Target, an XRE family transcriptional regulator: MKLHNRVREFRAKHRISQGDLGKAIHSSRQTISLIERGDYAPSIVLALKIAHVFGVPVEEIFKLEEGEEESGE

Starting binder, a nanobody: QLQLVESGGGLVQAGGSMRLSCAASGSISNYPMGWHRQAPGKQRELVAAIIARATIYDDSVKGRFTISRDNTKNTVYLQMNSLKVEDTAVYYCARRDGTSDDGYGYWGQGTQVTVSS

Co-folded model of the target and the binder:
Amino acid sequence: MKLHNRVREFRAKHRISQGDLGKAIHSSRQTISLIERGDYAPSIVLALKIAHVFGVPVEEIFKLEEGEEESGE
Amino acid sequence: QLQLVESGGGLVQAGGSMRLSCAASGSISNYPMGWHRQAPGKQRELVAAIIARATIYDDSVKGRFTISRDNTKNTVYLQMNSLKVEDTAVYYCARRDGTSDDGYGYWGQGTQVTVSS
């Protein structure tokens, strides 16, 4: 299972800098950058805070992709 | 060209309240909006911002200041309560133009707020 995210997409839609998003969720610009690149999986609390900023359900921003072993026959 | 005009500043005694307004000549819907201030001899600093569904406040004003907006009037407000002498500054309204960290592209001319003891 891999975590995929649309944080960069939603941030661009709302014209929000990484720094401003970091401040809004009491985190850092660097943490936002790592999340967007997929280099850091946020905690559930952090993911929910991001979703609250954008006004959408967390599932619109973050998804787990199923592994190939579950689809194998 | 977007124009931002601040009003509502003036002289107030410490402990008092004041409300600033920022009228925009065009739409501010879906744009981050902020209030910044600059005291004499200091750099301009962010005071408060609205970004999407969230608000940001500088720690020195948290709990005392409230930013809000009325998109139908293209106006942003800053309600300032429990004012302190250190809140004395010129207050500027700004609209963000892009996603970069330097990203406020439009600024008003500013309104003076003076807090006396």

The site centres on the target's Arg15–Ser17 loop, the helical surface carrying Asp20, Lys23 and Ala24, and a patch around Val53. Numbering runs sequentially along each chain, not by an antibody scheme. All structures and binding effects here are computed, not measured. Each variant is compared with the template, the best design so far.

## Variant 1

Does mutating binder proline 32 and arginine 96 to leucine do anything to binding at all?

Prediction: Yes, it weakens it greatly. In the template, Pro32 rests against target Arg15, and Arg96 forms a salt bridge with target Asp20. Leucine cannot pair charges, but the variant has no reliable pose, and neither mutation can be singled out.

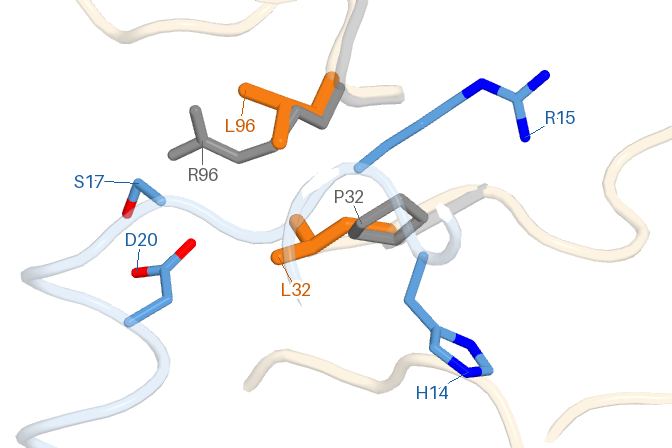
Both leucine mutations, overlaid on the template's pose near target Arg15 and Asp20, with old side chains gray, new ones orange and target residues blue. Dashes in these pictures mark polar contacts in a single prediction; some don't hold up in repeat predictions, and the text doesn't count them.

## Variant 2

Does threonine 99 to tryptophan reduce the binder's affinity for the target?

Prediction: No, affinity seems steady. The larger ring keeps contact with target Ala12 and Arg15, trading target Ile16 for Arg8 and Arg11. Bulk appears tolerated but unrewarded, and the template stays.

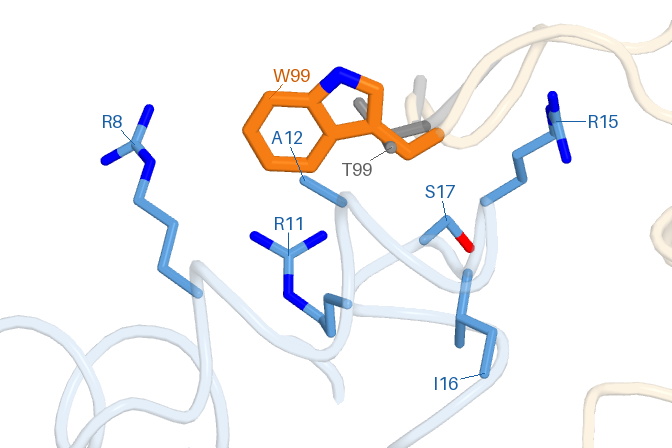
Threonine 99 to tryptophan, near target Arg8, Arg11, Ala12 and Arg15.

## Variant 3

What would you expect binder alanine 52 to serine and arginine 53 to methionine to do to binding, if anything?

Prediction: Probably nothing. Ser52 adds hydrogen bonds to target His14 and the target Val53 backbone, while Met53 preserves the backbone bond to that valine. The new bonds may merely replace bonds to water. Neither mutation is kept.

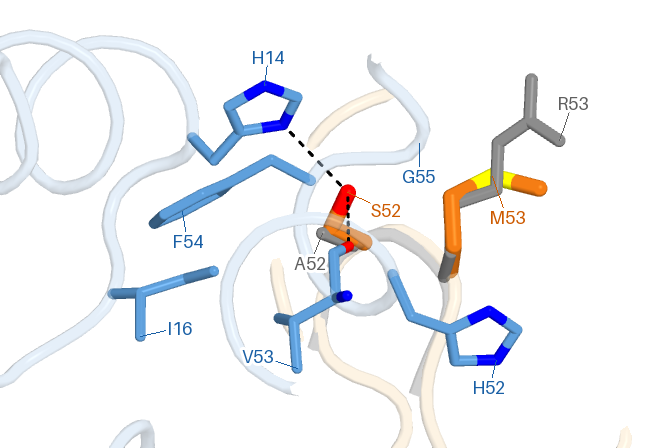
Alanine 52 to serine and arginine 53 to methionine, near target His14 and Val53.

## Variant 4

Does isoleucine 51 to tyrosine leave the binder's affinity intact?

Prediction: Affinity actually increases. Tyrosine still lies against target Ile16 and Asp20, gives up target Ala24, and hydrogen bonds to the aspartate, a plausible source of the gain. Elsewhere, bonds form with target Lys23 and Arg15, while binder Ala52 and Arg53 lose contacts around target Val53. This becomes the template.

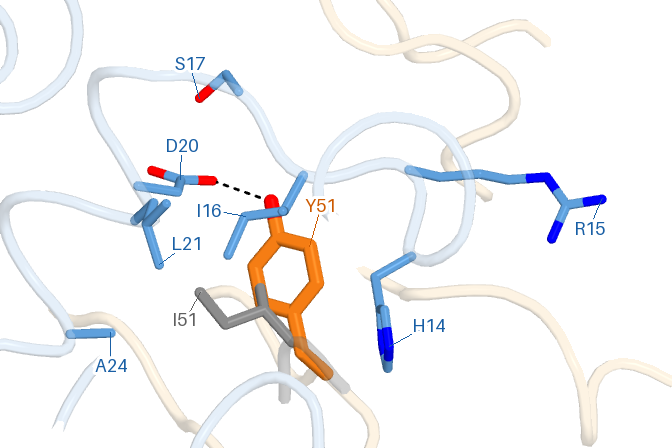
Isoleucine 51 to tyrosine, near target Ile16, Asp20 and Ala24.

## Variant 5

Does binder tyrosine 31 to lysine affect binding at all?

Prediction: Yes, it weakens it sharply. Tyr31 lies against target Arg15, and the variant cannot be placed reliably. An aromatic ring suits arginine's flat, positive end, whereas lysine probably repels it.

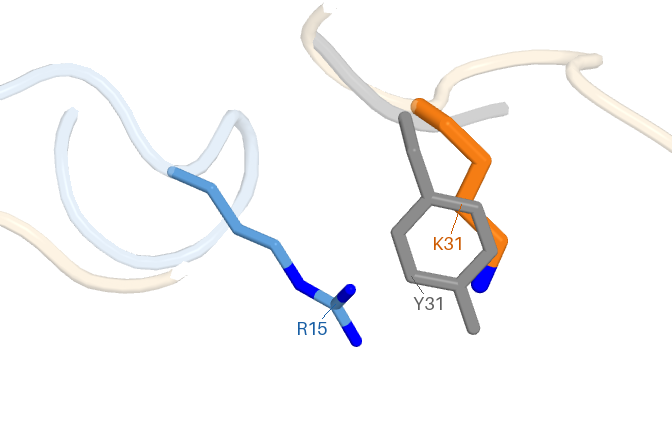
Tyrosine 31 to lysine, beside target Arg15.

## Variant 6

Do tyrosine 31 to tryptophan, isoleucine 56 to arginine and threonine 99 to histidine reduce the binder's affinity?

Prediction: Yes, affinity seems to fall steeply. The original residues touch target Arg15, the target's Asp20–Ala24 stretch and target Ala12, respectively. Arginine may be unwelcome beside target Lys23, but with three mutations and no dependable pose, the cause stays open.

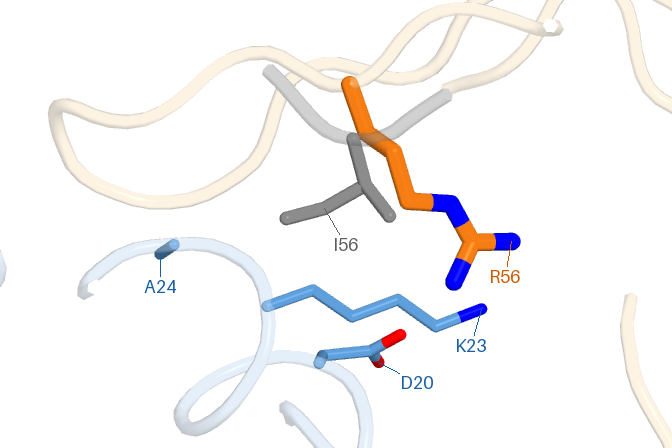
Isoleucine 56 to arginine, near target Asp20, Lys23 and Ala24.

## Variant 7

What would you expect from binder arginine 96 to lysine with glycine 105 to alanine?

Prediction: Probably stronger binding. Lys96 keeps the hydrogen bond to the target Arg15 backbone, and position 105 has no lasting target contact before or after. The benefit may be indirect, since binder Arg53 now bonds to target His52, and binder Asp97 to target Arg15. Both mutations join the template.

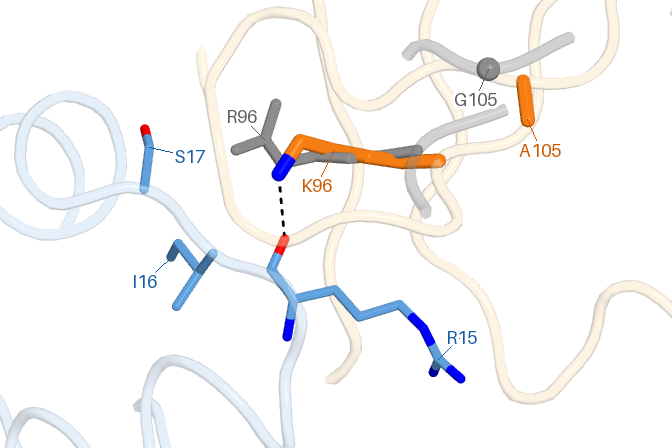
Arginine 96 to lysine and glycine 105 to alanine, with target Arg15, Ile16 and Ser17.

## Variant 8

Does alanine 54 to methionine leave the binder's affinity intact?

Prediction: No, affinity drops sharply. Alanine touches only target Val53, while methionine also reaches target Ile16, Asp20 and Ala24. Binder Arg53 stops resting against target His52, so the added bulk may displace its neighbours.

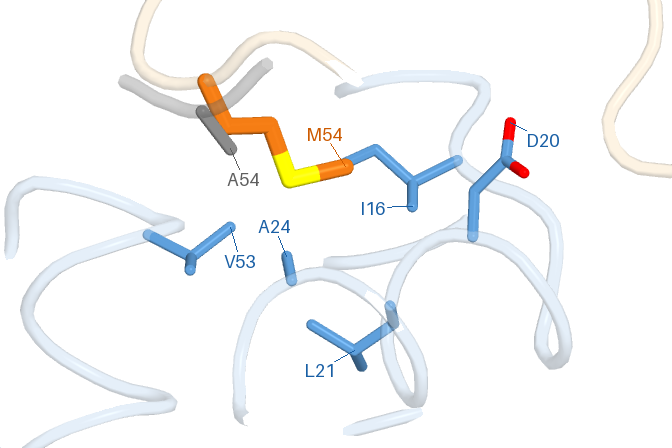
Alanine 54 to methionine, among target Ile16, Asp20, Ala24 and Val53.

## Variant 9

Do binder aspartate 97 to tryptophan and aspartate 101 to tyrosine do anything to binding?

Prediction: Yes, they weaken it greatly. In the template, the Asp97 backbone bonds to target Arg15, and Asp101 engages target Ser17 and Arg29. No convincing pose emerges for the variant. Losing the salt bridge to target Arg29 may contribute, as may the two bulky rings.

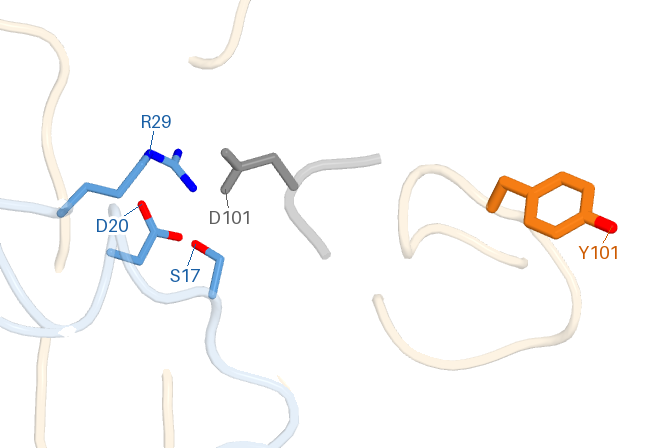
Aspartate 101 to tyrosine, overlaid on the template's pose near target Ser17, Asp20 and Arg29.

## Variant 10

Do asparagine 30 to glycine, tyrosine 51 to leucine and arginine 53 to glycine reduce the binder's affinity?

Prediction: Yes, affinity seems much lower. Gly30 retains the backbone bond to target Arg15, but Leu51 cannot hydrogen bond to target Asp20, and Gly53 lets go of target His52. These and other losses apparently outweigh a new salt bridge between binder Lys96 and target Asp20.

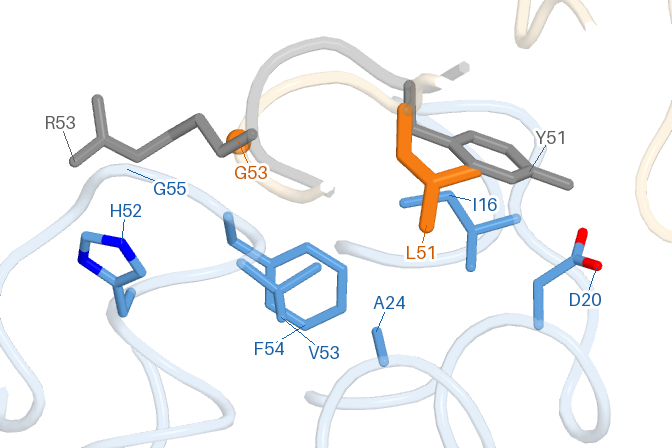
Tyrosine 51 to leucine and arginine 53 to glycine, near target Ile16, Asp20 and His52.

## Variant 11

What, if anything, would you expect binder proline 32 to glutamine to do to binding?

Prediction: Probably weaken it severely. Proline sits against target Arg15, and with glutamine the binding arrangement becomes uncertain. The rigid ring may hold this binder loop in shape.

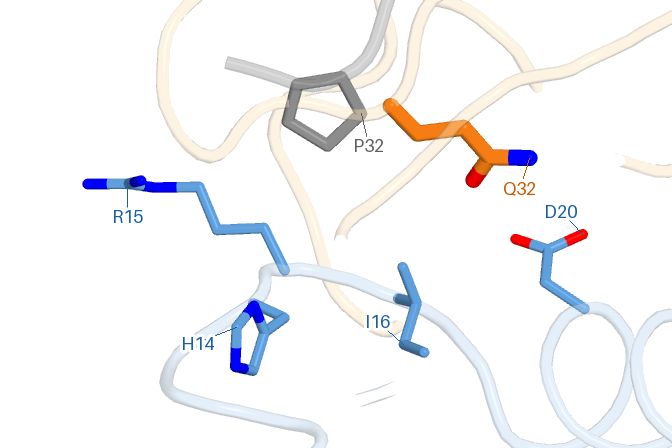
Proline 32 to glutamine, near target Arg15 and Ile16.

## Variant 12

Do lysine 96 to arginine, aspartate 97 to glutamate and threonine 99 to serine leave the binder's affinity intact?

Prediction: Affinity actually rises. Positions 96 and 97 keep their bonds with target Arg15. The backbone bond at 99 moves from target Ser17 to target Arg11, and binder Asp101 releases target Ser17 but escapes the like charge of target Asp20. Reduced repulsion may help, though no single mutation earns the credit. All three enter the template.

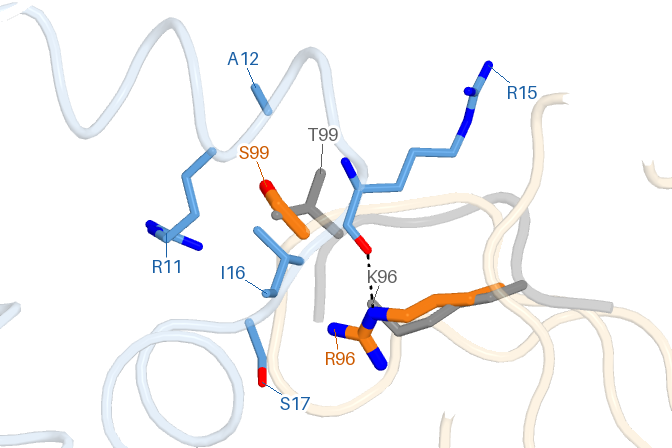
Threonine 99 to serine and lysine 96 to arginine, near target Arg11, Arg15 and Ser17.

## Variant 13

Do binder alanine 49 to lysine and tyrosine 57 to serine change binding at all?

Prediction: Yes, they weaken it greatly. Where alanine only grazes target Asp20, lysine forms a salt bridge, perhaps displacing binder Tyr51, which loses its bond to that side chain. Position 57 loses its backbone bond to target Lys23, and binder Ile56 loses packing.

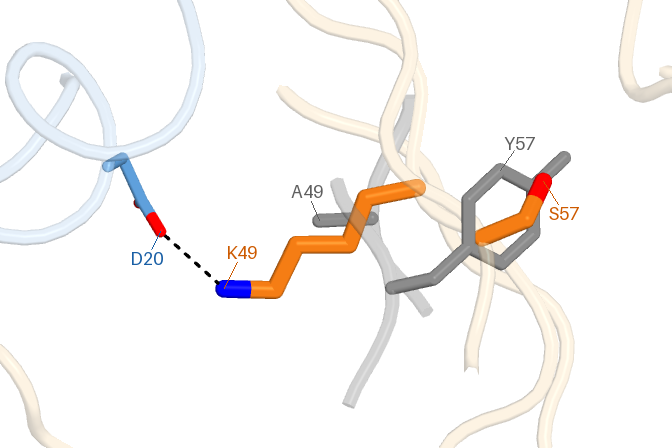
Alanine 49 to lysine and tyrosine 57 to serine, with target Asp20.

## Variant 14

Does arginine 53 to glutamine reduce the binder's affinity?

Prediction: Yes, affinity seems to decrease. Arginine spans target His52, Val53 and Gly55 and bonds to the histidine's backbone. Glutamine touches only the valine, probably for lack of reach.

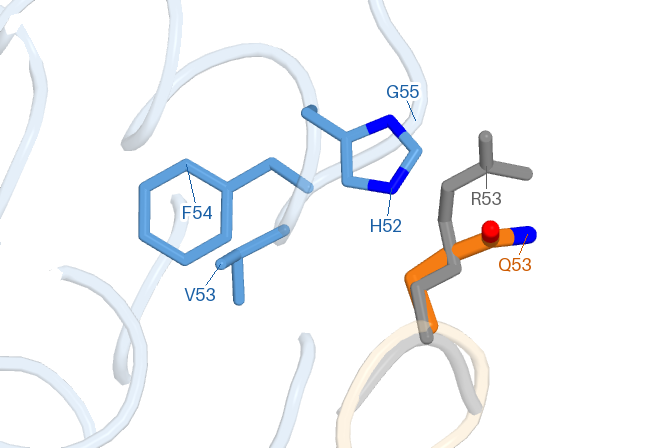
Arginine 53 to glutamine, near target His52, Val53 and Gly55.

## Variant 15

How would you expect binder serine 99 to leucine and aspartate 101 to tyrosine to affect binding?

Prediction: Probably weaken it greatly. Ser99 contacts target Arg11 and Arg15, and Asp101 pairs with target Arg29; the variant has no trustworthy pose. Since position 99 tolerates tryptophan in an earlier template, the lost charge is the likelier cause.

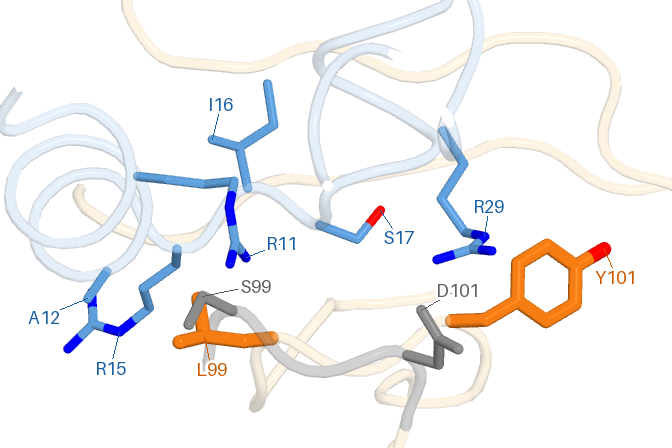
Serine 99 to leucine and aspartate 101 to tyrosine, near target Arg11, Arg15 and Arg29.

## Variant 16

Do tyrosine 51 to isoleucine and glutamate 97 to aspartate leave the binder's affinity intact?

Prediction: No, affinity drops steeply. Ile51 touches target Asp20 without a hydrogen bond, and Asp97 only brushes target Arg15, losing the backbone bond. Either loss could matter.

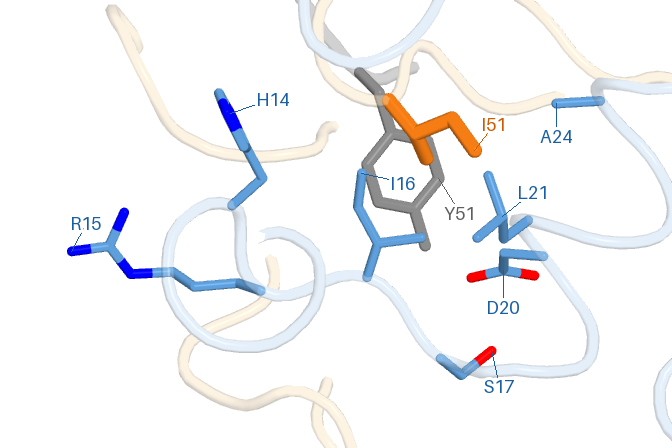
Tyrosine 51 to isoleucine, near target Ile16, Asp20 and Ala24.

## Variant 17

Does binder tyrosine 51 to tryptophan do anything to binding?

Prediction: Yes, it weakens it. Tryptophan adds contact with target Ala24 and Val53 but makes no hydrogen bond to target Asp20, which now pairs with binder Arg96. Binder Tyr57 and Glu97 also lose their backbone bonds. Tyrosine's hydroxyl seems worth more than extra surface.

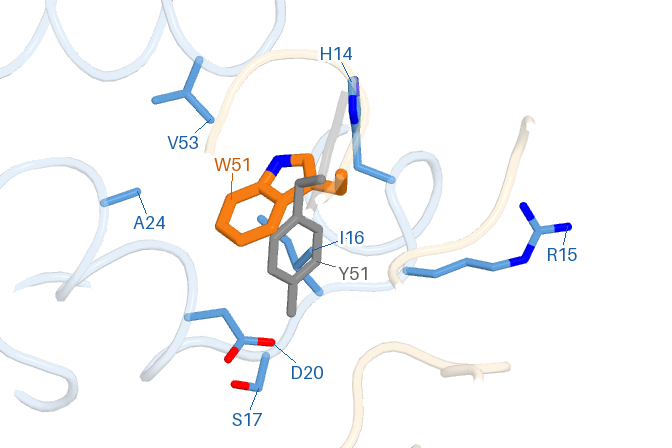
Tyrosine 51 to tryptophan, near target Ile16, Asp20, Ala24 and Val53.

## What the target wants

Variant 12 is the best design, predicted to bind far better than the start: QLQLVESGGGLVQAGGSMRLSCAASGSISNYPMGWHRQAPGKQRELVAAIYARATIYDDSVKGRFTISRDNTKNTVYLQMNSLKVEDTAVYYCARREGSSDDGYAYWGQGTQVTVSS

It differs from the start by Tyr51, Glu97, Ser99 and Ala105, with position 96 back to arginine.

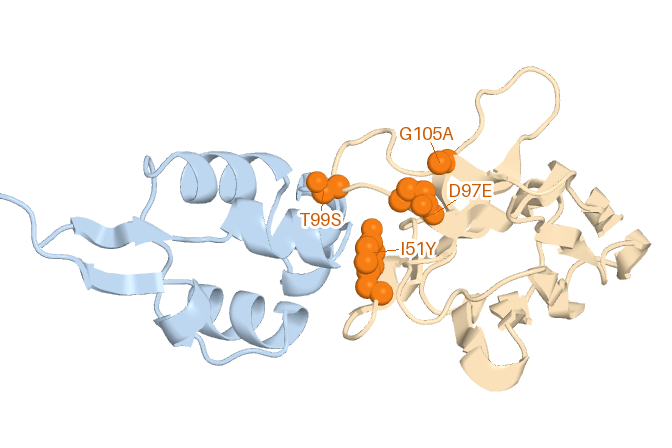
The final complex, with the target pale blue, the binder pale orange and the changed side chains as orange spheres.

The predictions favor a binder that surrounds target Arg15 with aromatic Tyr31, rigid Pro32 and backbone bonds from positions 30 and 97, while arginine or lysine at 96 bonds to its backbone. Along the target helix, they favor binder Tyr51 bonding to target Asp20, with hydrophobic Ile56 alongside and the Tyr57 backbone meeting target Lys23. Long Arg53 suits the patch around target His52, and an acidic residue at 101 appears to suit target Arg29. Binder position 99 is more permissive.

The predictions argue against lysine at binder position 31, glutamine at 32, bulk at 54 and mutations that disturb the Tyr51 hydrogen bond. Extra contacts seem to offer little when they cost established ones.